The starting design was an antibody Fv that sat with both variable domains against a DUF3906 domain-containing protein from Bacillaceae. All structures and binding outcomes described here were predicted by computation, not measured.

Target sequence: MNTYRIQMNCGQIAYLCDFFSQYEDEQIQTVLLSANRVQAVFEAKTPLDIEEAVKHLKQVFQLSKFGPGLYFTIKNM

Starting design: VH: EVQLVQSGAEVKKPGASVKVSCKASGYTFIFSFIYWVRQAPGQGLEWIGEIFPLNRSTNFNEKFKSRATLTVDTSTSTAYLELSSLRSEDTAVYYCARDSALHYWGQGTLVTVSS VL: DIQMTQSPSSLSASVGDRVTITCKASQNVYNGLAWFQQKPGKAPKGLIRSATYLESGVPSRFSGSGSGTDFTLTISSLQPEDFATYYCQQDDGLSITFGQGTKVEIK

Predicted structure:
Amino acid sequence: MNTYRIQMNCGQIAYLCDFFSQYEDEQIQTVLLSANRVQAVFEAKTPLDIEEAVKHLKQVFQLSKFGPGLYFTIKNM
Amino acid sequence: EVQLVQSGAEVKKPGASVKVSCKASGYTFIFSFIYWVRQAPGQGLEWIGEIFPLNRSTNFNEKFKSRATLTVDTSTSTAYLELSSLRSEDTAVYYCARDSALHYWGQGTLVTVSS
Amino acid sequence: DIQMTQSPSSLSASVGDRVTITCKASQNVYNGLAWFQQKPGKAPKGLIRSATYLESGVPSRFSGSGSGTDFTLTISSLQPEDFATYYCQQDDGLSITFGQGTKVEIK
């Protein structure tokens, strides 16, 4: 089990905050640590390595009802 | 169910201050922005600012930055807008709102500034 | 500061008409544009986010289009309950600005 600090950026960051603040699925769990108008930082707990974890987070958000129409980035800190 | 319940109407004199409360329920208060928007009688919507309760990060419309203060009390899940040095043109309905799409709005608080 | 200009400021239309409201931004806001409906004495209600994405529970007669600086809200067949004032709202990640509003009156 790995623990990562994940930075997300978006001009409408509130959508990512609403989705990832206490998110959990079979692969990953995230908790929101901080946010401002364009950036949020999360703690992610997952058996995935960092590259797979980031890919997974991007995928689940893009497939959610929030993802379409948003420009966002997700990266390891 | 998400609810935002605001404090009652206020009547103030020019030069005074007003503090409007917004009590939130039905969601985890600290994980969502609270936005403040006002509407003068017969006029359009005007964004004042927002606060993120978890870390108290704020952002303001420059027009209000010198007179507006946004705070939260996380123990009561309540957000506050304080506006100082009131003028007659500050007469408006003040709304709090929550969510990325501004989906949930309080009922509004009428603030009347008159001599 | 980004200025949002709506056209027209008001209009009157009959039930069943196609209504088009436009919103122009003073600079590129990409697709960071939302549309709100407000009825007298009520708080605003979100209709469309990200220029084209309909909010949950909003009737399909409402649609949005555009990107960059020029945006349009369309009501394909106006209903009596659509009497309201409509606002566009930009969020470029730095600030939030509303258009001045378009009042739609039913004949």
């Amino acid at each position: 089990m790995n623990t990562y600090r994940i930075q997300m950026n978006c001009g409408q960051i509130a959508y990512l905050c609403d989705f990832f603040s206490q998110y959990e699925d079979e692969q990953i769990q995230t908790v929101l640590l901080s946010a401002n108008r364009v950036q949020a930082v999360f703690e992610a707990k997952t058996p995935l390595d960092i590259e797979e974890a980031v890919k997974h987070l991007k995928q689940v958000f893009q497939l959610s009802k929030f993802g379409p129409g948003l420009y966002f980035t997700i990266k390891n800190m | 169910e998400v609810q935002l319940v605001q404090s009652g109407a206020e009547v103030k004199k020019p030069g005074a201050s007003v503090k409007v409360s917004c009590k939130a329920s039905g969601y985890t208060f600290i994980f969502s922005f609270i936005y403040w928007v006002r509407q003068a009688p017969g006029q359009g919507l005007e964004w004042i600012g927002e606060i993120f309760p978890l870390n108290r990060s704020t952002n303001f419309n420059e027009k209000f930055k010198s007179r507006a203060t946004l705070t939260v009390d996380t123990s009561t899940s309540t957000a506050y807008l304080e506006l100082s040095s009131l003028r007659s043109e500050d007469t408006a309905v003040y709304y709090c709102a929550r969510d990325s799409a501004l989906h949930y709005w309080g009922q509004g608080t009428l603030v009347t500034v008159s001599s | 500061d980004i200025q949002m200009t709506q056209s027209p400021s008001s209009l009157s239309a009959s039930v069943g008409d196609r209504v088009t409201i436009t919103c122009k931004a003073s600079q590129n806001v990409y697709n960071g544009l939302a549309w709100f409906q407000q009825k007298p004495g009520k708080a605003p209600k979100g209709l469309i986010r990200s220029a084209t994405y309909l909010e949950s529970g909003v009737p399909s007669r409402f649609s949005g289009s555009g990107s960059g600086t020029d945006f349009t809200l369309t009501i394909s067949s106006l209903q009596p309950e659509d009497f309201a004032t409509y606002y566009c709202q930009q969020d470029d990640g730095l600030s939030i600005t509303f258009g001045q509003g378009t009042k739609v009156e039913i004949k």

With each chain numbered sequentially, heavy-chain Phe31, Phe33, Phe52 and Leu54 covered parts of a target helix and the strand from Leu32 to Asn36. The light chain lay against the target loop from Lys65 to Gly69, and both chains met at target Arg37. Each candidate was built on and compared with the template, the best design up to that point.

## Heavy-chain position 57

Isoleucine in place of heavy-chain Ser57 was expected to reduce affinity sharply. The serine had rested against target Asn36, whereas the candidate could not be placed reliably on the target. A branched hydrocarbon may have been too bulky for this polar spot.

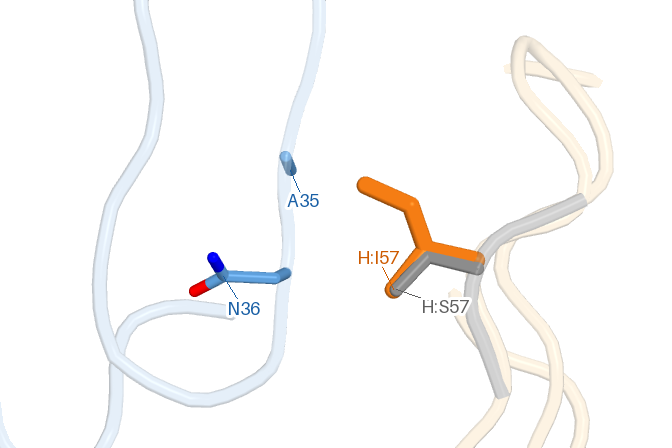
Isoleucine (orange) in place of heavy-chain Ser57 (gray) is overlaid on the earlier pose beside target Ala35 and Asn36 (blue). These views use one predicted model apiece and draw its polar contacts as dashes; the text counts only contacts that most of the models share.

## Heavy-chain position 54

Methionine in place of heavy-chain Leu54 reduced the expected affinity. Both side chains lay against target Leu32 and Leu33, so the contacts alone did not explain the loss.

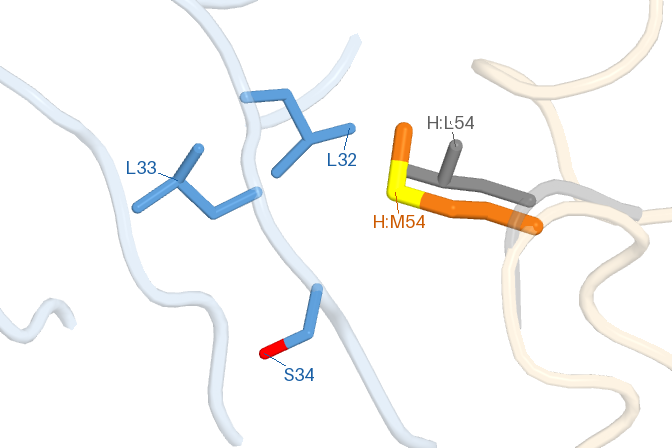
Methionine replaces heavy-chain Leu54 near target Leu32, Leu33 and Ser34.

## Light-chain position 93

With isoleucine in place of light-chain Gly93, a large reduction in affinity was expected. The glycine backbone had hydrogen-bonded to target Arg37; afterward, no dependable binding arrangement emerged. The loop may have needed glycine's small size or conformational freedom.

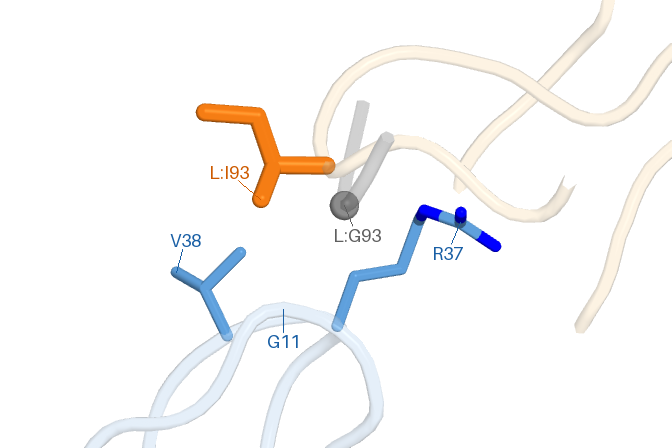
Isoleucine replaces light-chain Gly93 beside target Gly11, Arg37 and Val38.

## Light-chain position 95

Arginine in place of light-chain Ser95 was expected to reduce affinity greatly. Serine had only grazed target Arg37, and the candidate's placement was uncertain. A long, positive side chain near another arginine could have caused crowding or repulsion.

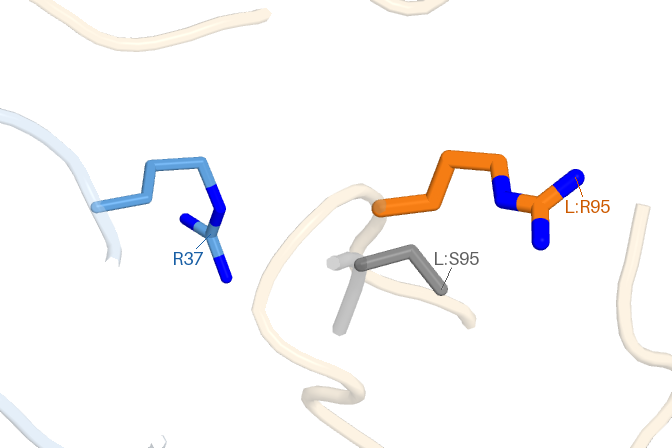
Arginine replaces light-chain Ser95 near target Arg37.

## Heavy-chain position 99

Glycine in place of heavy-chain Asp99 was expected to enhance affinity, and this candidate became the template. The aspartate had held a negative charge close to target Asp18, while glycine merely brushed that residue and target Ala14. Heavy-chain Ser32 gained a hydrogen bond to target Asp18, although light-chain Ile96 lost contact with target Arg37. Relief of repulsion between the carboxylates was the likeliest explanation.

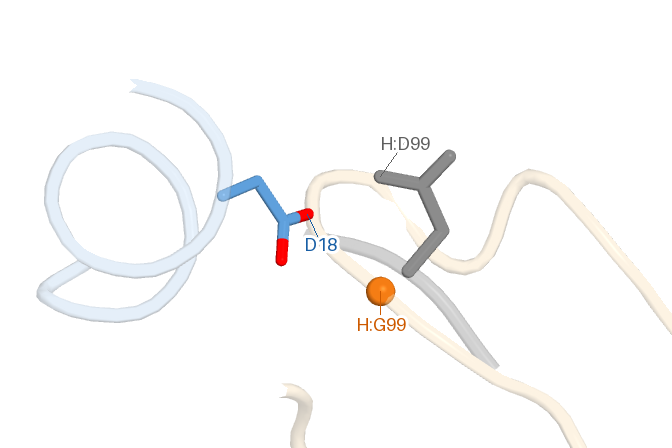
Glycine replaces heavy-chain Asp99 beside target Asp18.

## Heavy-chain position 50

Aspartate in place of heavy-chain Glu50 enhanced the expected affinity and joined Gly99 in the template. The shorter acid kept the salt bridge to target Arg37 and also packed against it, as heavy-chain Phe33 and light-chain Ile96 now did. Light-chain Gly93 gained a backbone-to-backbone hydrogen bond with target Gly11, while light-chain Asp91 lost packing against target Gln12. Removing a methylene group apparently let the arginine settle more snugly between the chains.

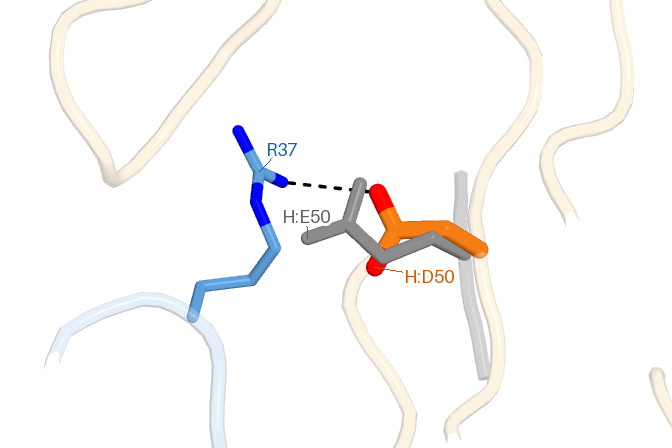
Aspartate replaces heavy-chain Glu50 next to target Arg37.

## Heavy-chain position 31

Tryptophan in place of heavy-chain Phe31 was expected to reduce affinity. Like phenylalanine, it lay against target Ser21, Gln22 and Leu32. The larger ring found no new partner, but the contacts left the loss unexplained.

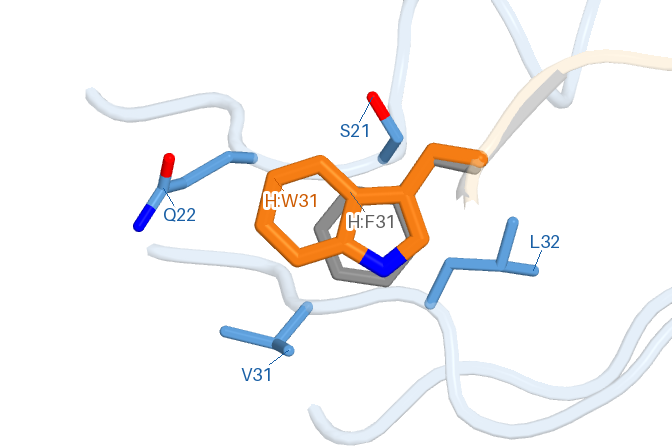
Tryptophan replaces heavy-chain Phe31 among target Ser21, Gln22, Val31 and Leu32.

## Light-chain position 31

Reduced affinity was expected with leucine in place of light-chain Asn31. Asparagine had hydrogen-bonded to the backbone of target Gly69 and leaned on target Tyr71; leucine only packed against that glycine. Heavy-chain Ala101 also lost contact with target Tyr15. The side chains were similar in size, which suggested that the polar amide mattered.

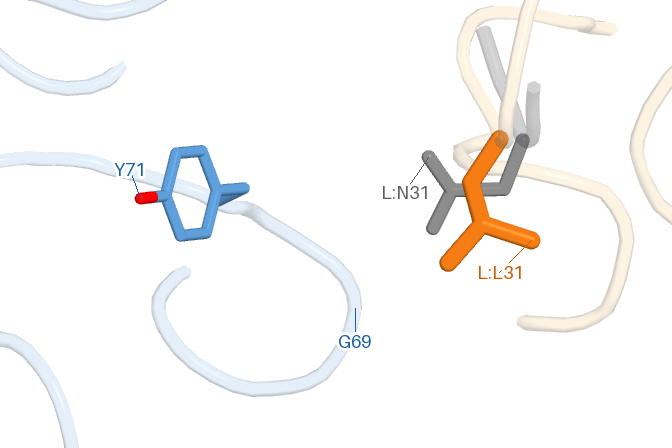
Leucine replaces light-chain Asn31 beside target Gly69 and Tyr71.

## Heavy-chain position 31 again

Serine in place of heavy-chain Phe31 reduced the predicted affinity. Packing against target Ser21, Gln22 and Leu32 gave way to glancing contacts with target Cys17, Asp18, Ser21 and Leu32. Serine was probably too small to cover this patch.

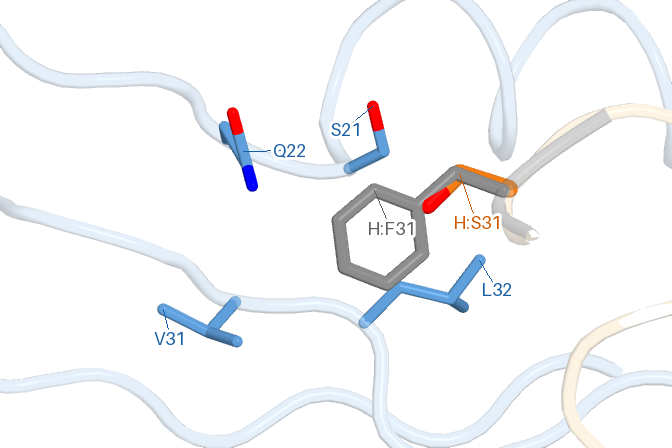
Serine replaces heavy-chain Phe31 near target Ser21, Gln22, Val31 and Leu32.

## Heavy-chain position 98

Tyrosine in place of heavy-chain Arg98 was expected to reduce affinity. Arginine had just reached target Asp18, and tyrosine made no consistent contact with the target. The positive charge may have helped at a distance or supported its own loop, though so faint a contact settled little.

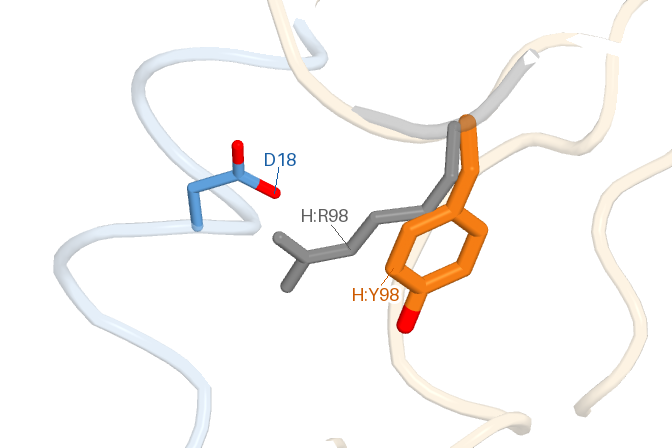
Tyrosine replaces heavy-chain Arg98, shown with target Asp18.

## Light-chain position 49

With leucine in place of light-chain Arg49, a framework residue, expected affinity was reduced. Leucine preserved the packing against target Tyr15 and Phe66 but lost arginine's hydrogen bonds to the backbone of target Lys65, Phe66 and Pro68. Heavy-chain Ala101 also parted from target Tyr15. A new backbone hydrogen bond from light-chain Leu54 to target Lys65 apparently did not compensate.

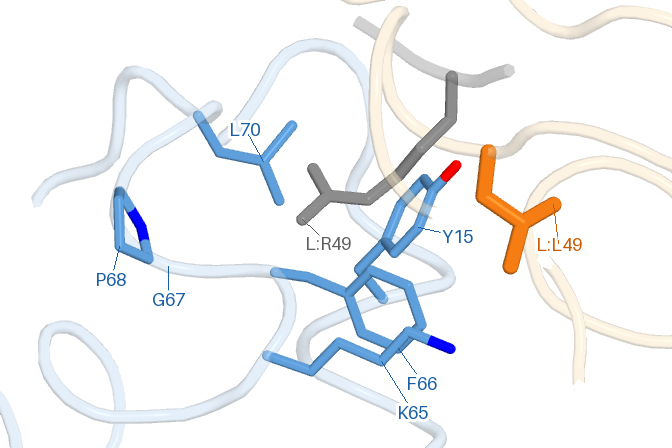
Leucine replaces light-chain Arg49 beside target Tyr15, Lys65, Phe66 and Pro68.

## Heavy-chain position 52

Aspartate in place of heavy-chain Phe52 was expected to reduce affinity severely. The ring had covered target Cys17, Leu32 and Ala35, and no trustworthy complex was obtained for the candidate. Burying a charge against this nonpolar surface was probably costly.

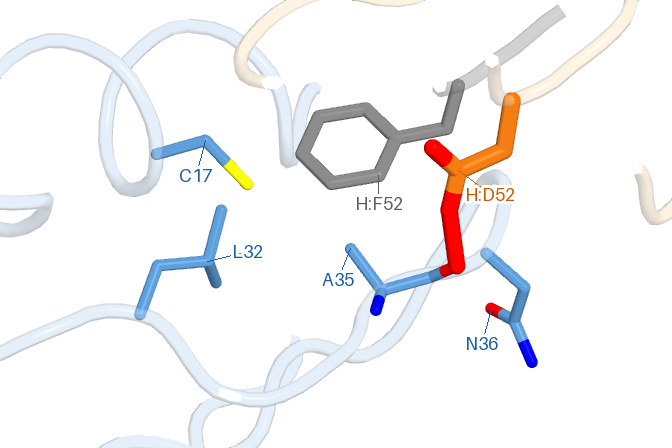
Aspartate replaces heavy-chain Phe52 near target Cys17, Leu32, Ala35 and Asn36.

## Light-chain position 94

Glutamate in place of light-chain Leu94 left the expected affinity essentially unchanged. Each residue only skimmed target Arg37, and the added negative charge formed no salt bridge with it.

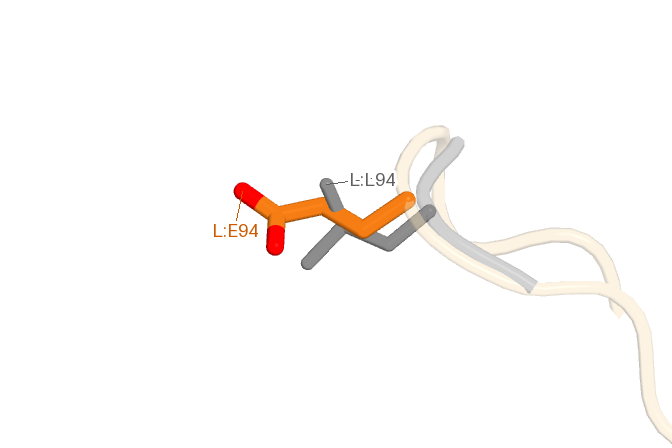
Glutamate replaces light-chain Leu94, with no target residue close enough to draw.

## Light-chain position 49 again

A large reduction in affinity was expected from serine in place of light-chain Arg49. Serine scarcely reached target Tyr15 and Phe66 and made none of arginine's hydrogen bonds to the loop backbone. Light-chain Ser50 lost its packing against target Gly69, and light-chain Tyr53 exchanged target Pro68 and Gly69 for Lys65. Set beside the milder loss with leucine, this suggested that arginine contributed through both packing and hydrogen bonding.

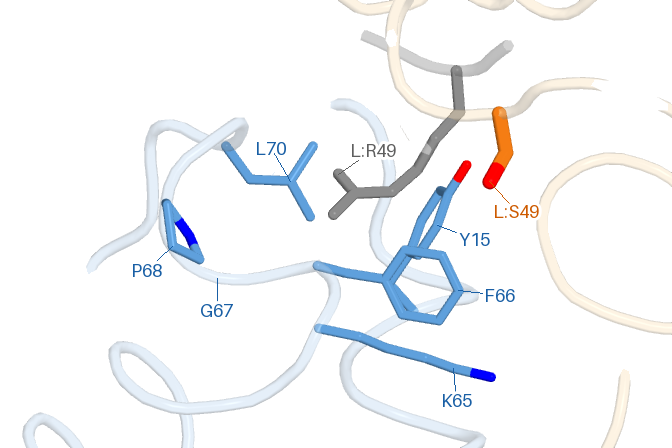
Serine replaces light-chain Arg49 near target Tyr15, Lys65, Phe66 and Pro68.

## Heavy-chain position 33

Tryptophan in place of heavy-chain Phe33 was expected to reduce affinity. It retained contacts with target Ile13, Ala14, Asn36 and Arg37 and added Ala35. Light-chain Asp91 regained packing against target Gln12, while heavy-chain Ser57 lost its contact with target Asn36. Despite reaching further, the bigger ring may have disturbed a close fit.

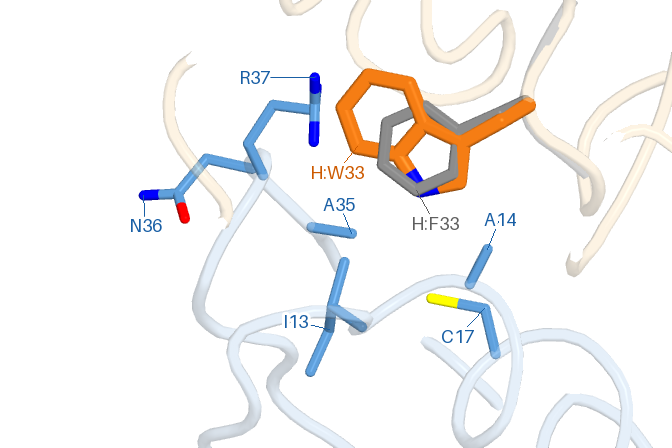
Tryptophan replaces heavy-chain Phe33 among target Ile13, Ala14, Ala35, Asn36 and Arg37.

## Light-chain position 94 again

No appreciable change in affinity was expected with valine in place of light-chain Leu94. Contact with target Arg37 stayed marginal, consistent with a side chain that contributed little to the interface.

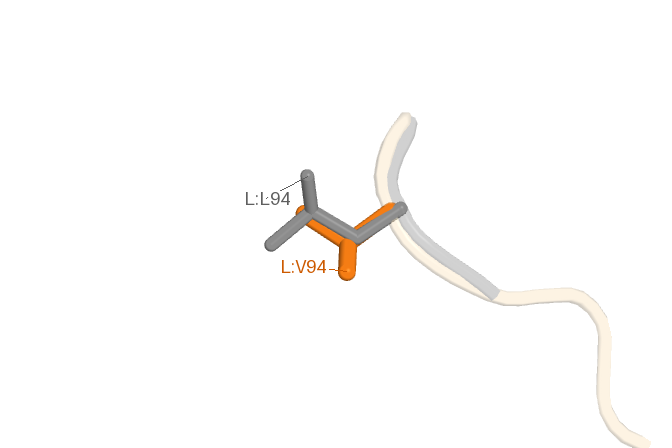
Valine replaces light-chain Leu94, with no target residue near enough to appear.

## Heavy-chain position 52 again

Leucine in place of heavy-chain Phe52 was expected to enhance affinity and entered the template. Of the ring's partners, target Cys17, Leu32 and Ala35, leucine kept only Ala35. However, heavy-chain Thr28 now met target Gln22, and heavy-chain Ser57 traded packing against target Asn36 for a hydrogen bond to the backbone of target Ala35. A smaller side chain that remained nonpolar may have let its neighbors seat better.

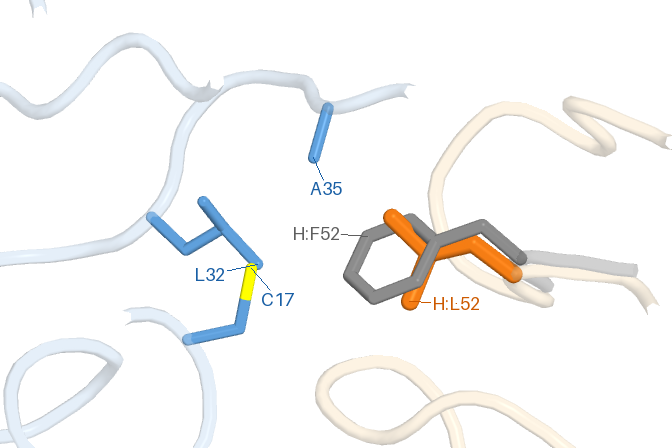
Leucine replaces heavy-chain Phe52 beside target Cys17, Leu32 and Ala35.

## Light-chain position 56

Glycine in place of light-chain Ser56 was expected to leave affinity about the same and was not retained. Serine's faint contact with target Lys65 disappeared and seemed dispensable.

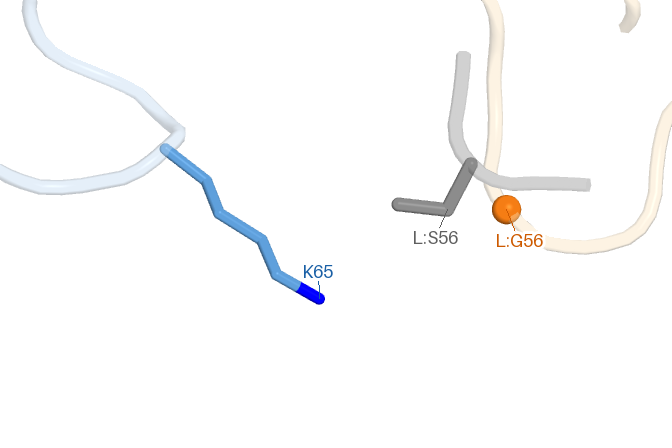
Glycine replaces light-chain Ser56 near target Lys65.

## What the predictions favored

The best design carried glycine in place of Asp99, aspartate in place of Glu50 and leucine in place of Phe52, all in the heavy chain. Together, these replacements were expected to enhance affinity greatly over the starting design, and the interface was modelled with confidence.

Final design: VH: EVQLVQSGAEVKKPGASVKVSCKASGYTFIFSFIYWVRQAPGQGLEWIGDILPLNRSTNFNEKFKSRATLTVDTSTSTAYLELSSLRSEDTAVYYCARGSALHYWGQGTLVTVSS VL: DIQMTQSPSSLSASVGDRVTITCKASQNVYNGLAWFQQKPGKAPKGLIRSATYLESGVPSRFSGSGSGTDFTLTISSLQPEDFATYYCQQDDGLSITFGQGTKVEIK

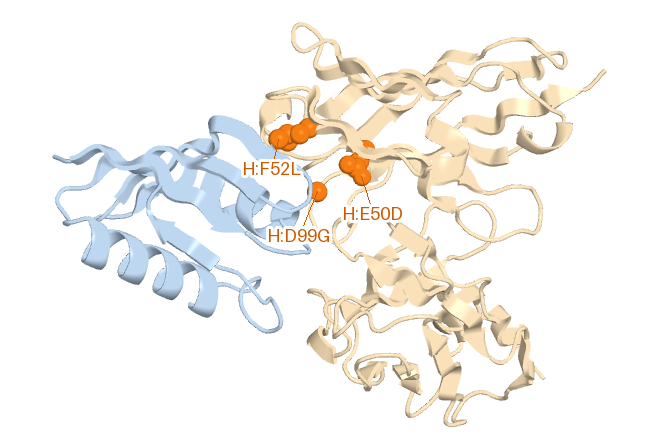
The final complex shows the target in pale blue, the binder in pale orange and the replaced side chains as orange spheres.

The predictions favored a binder that accommodated two charged target residues. Target Arg37 was best enclosed by the short acids heavy-chain Asp50 and light-chain Asp91, with heavy-chain Phe33 and light-chain Ile96 alongside. Target Asp18 was best met by hydrogen bonds from heavy-chain Ser32 and Ser100, with heavy-chain Arg98 retained and glycine rather than an acid at position 99.

Along the target strand and helix, they favored nonpolar heavy-chain residues of the appropriate size: phenylalanine at 31 and 33, and leucine at 52 and 54. The backbone of the target loop from Lys65 to Gly69 called for hydrogen-bonding side chains, supplied by light-chain Arg49 and Asn31.

Light-chain positions 56 and 94 tolerated the replacements tried. The predictions disfavored tryptophan at heavy-chain 31 or 33 and serine at heavy-chain 31. They weighed most strongly against an acid at heavy-chain 52, a small side chain at light-chain 49, and bulky replacements for heavy-chain Ser57 or light-chain Gly93 and Ser95.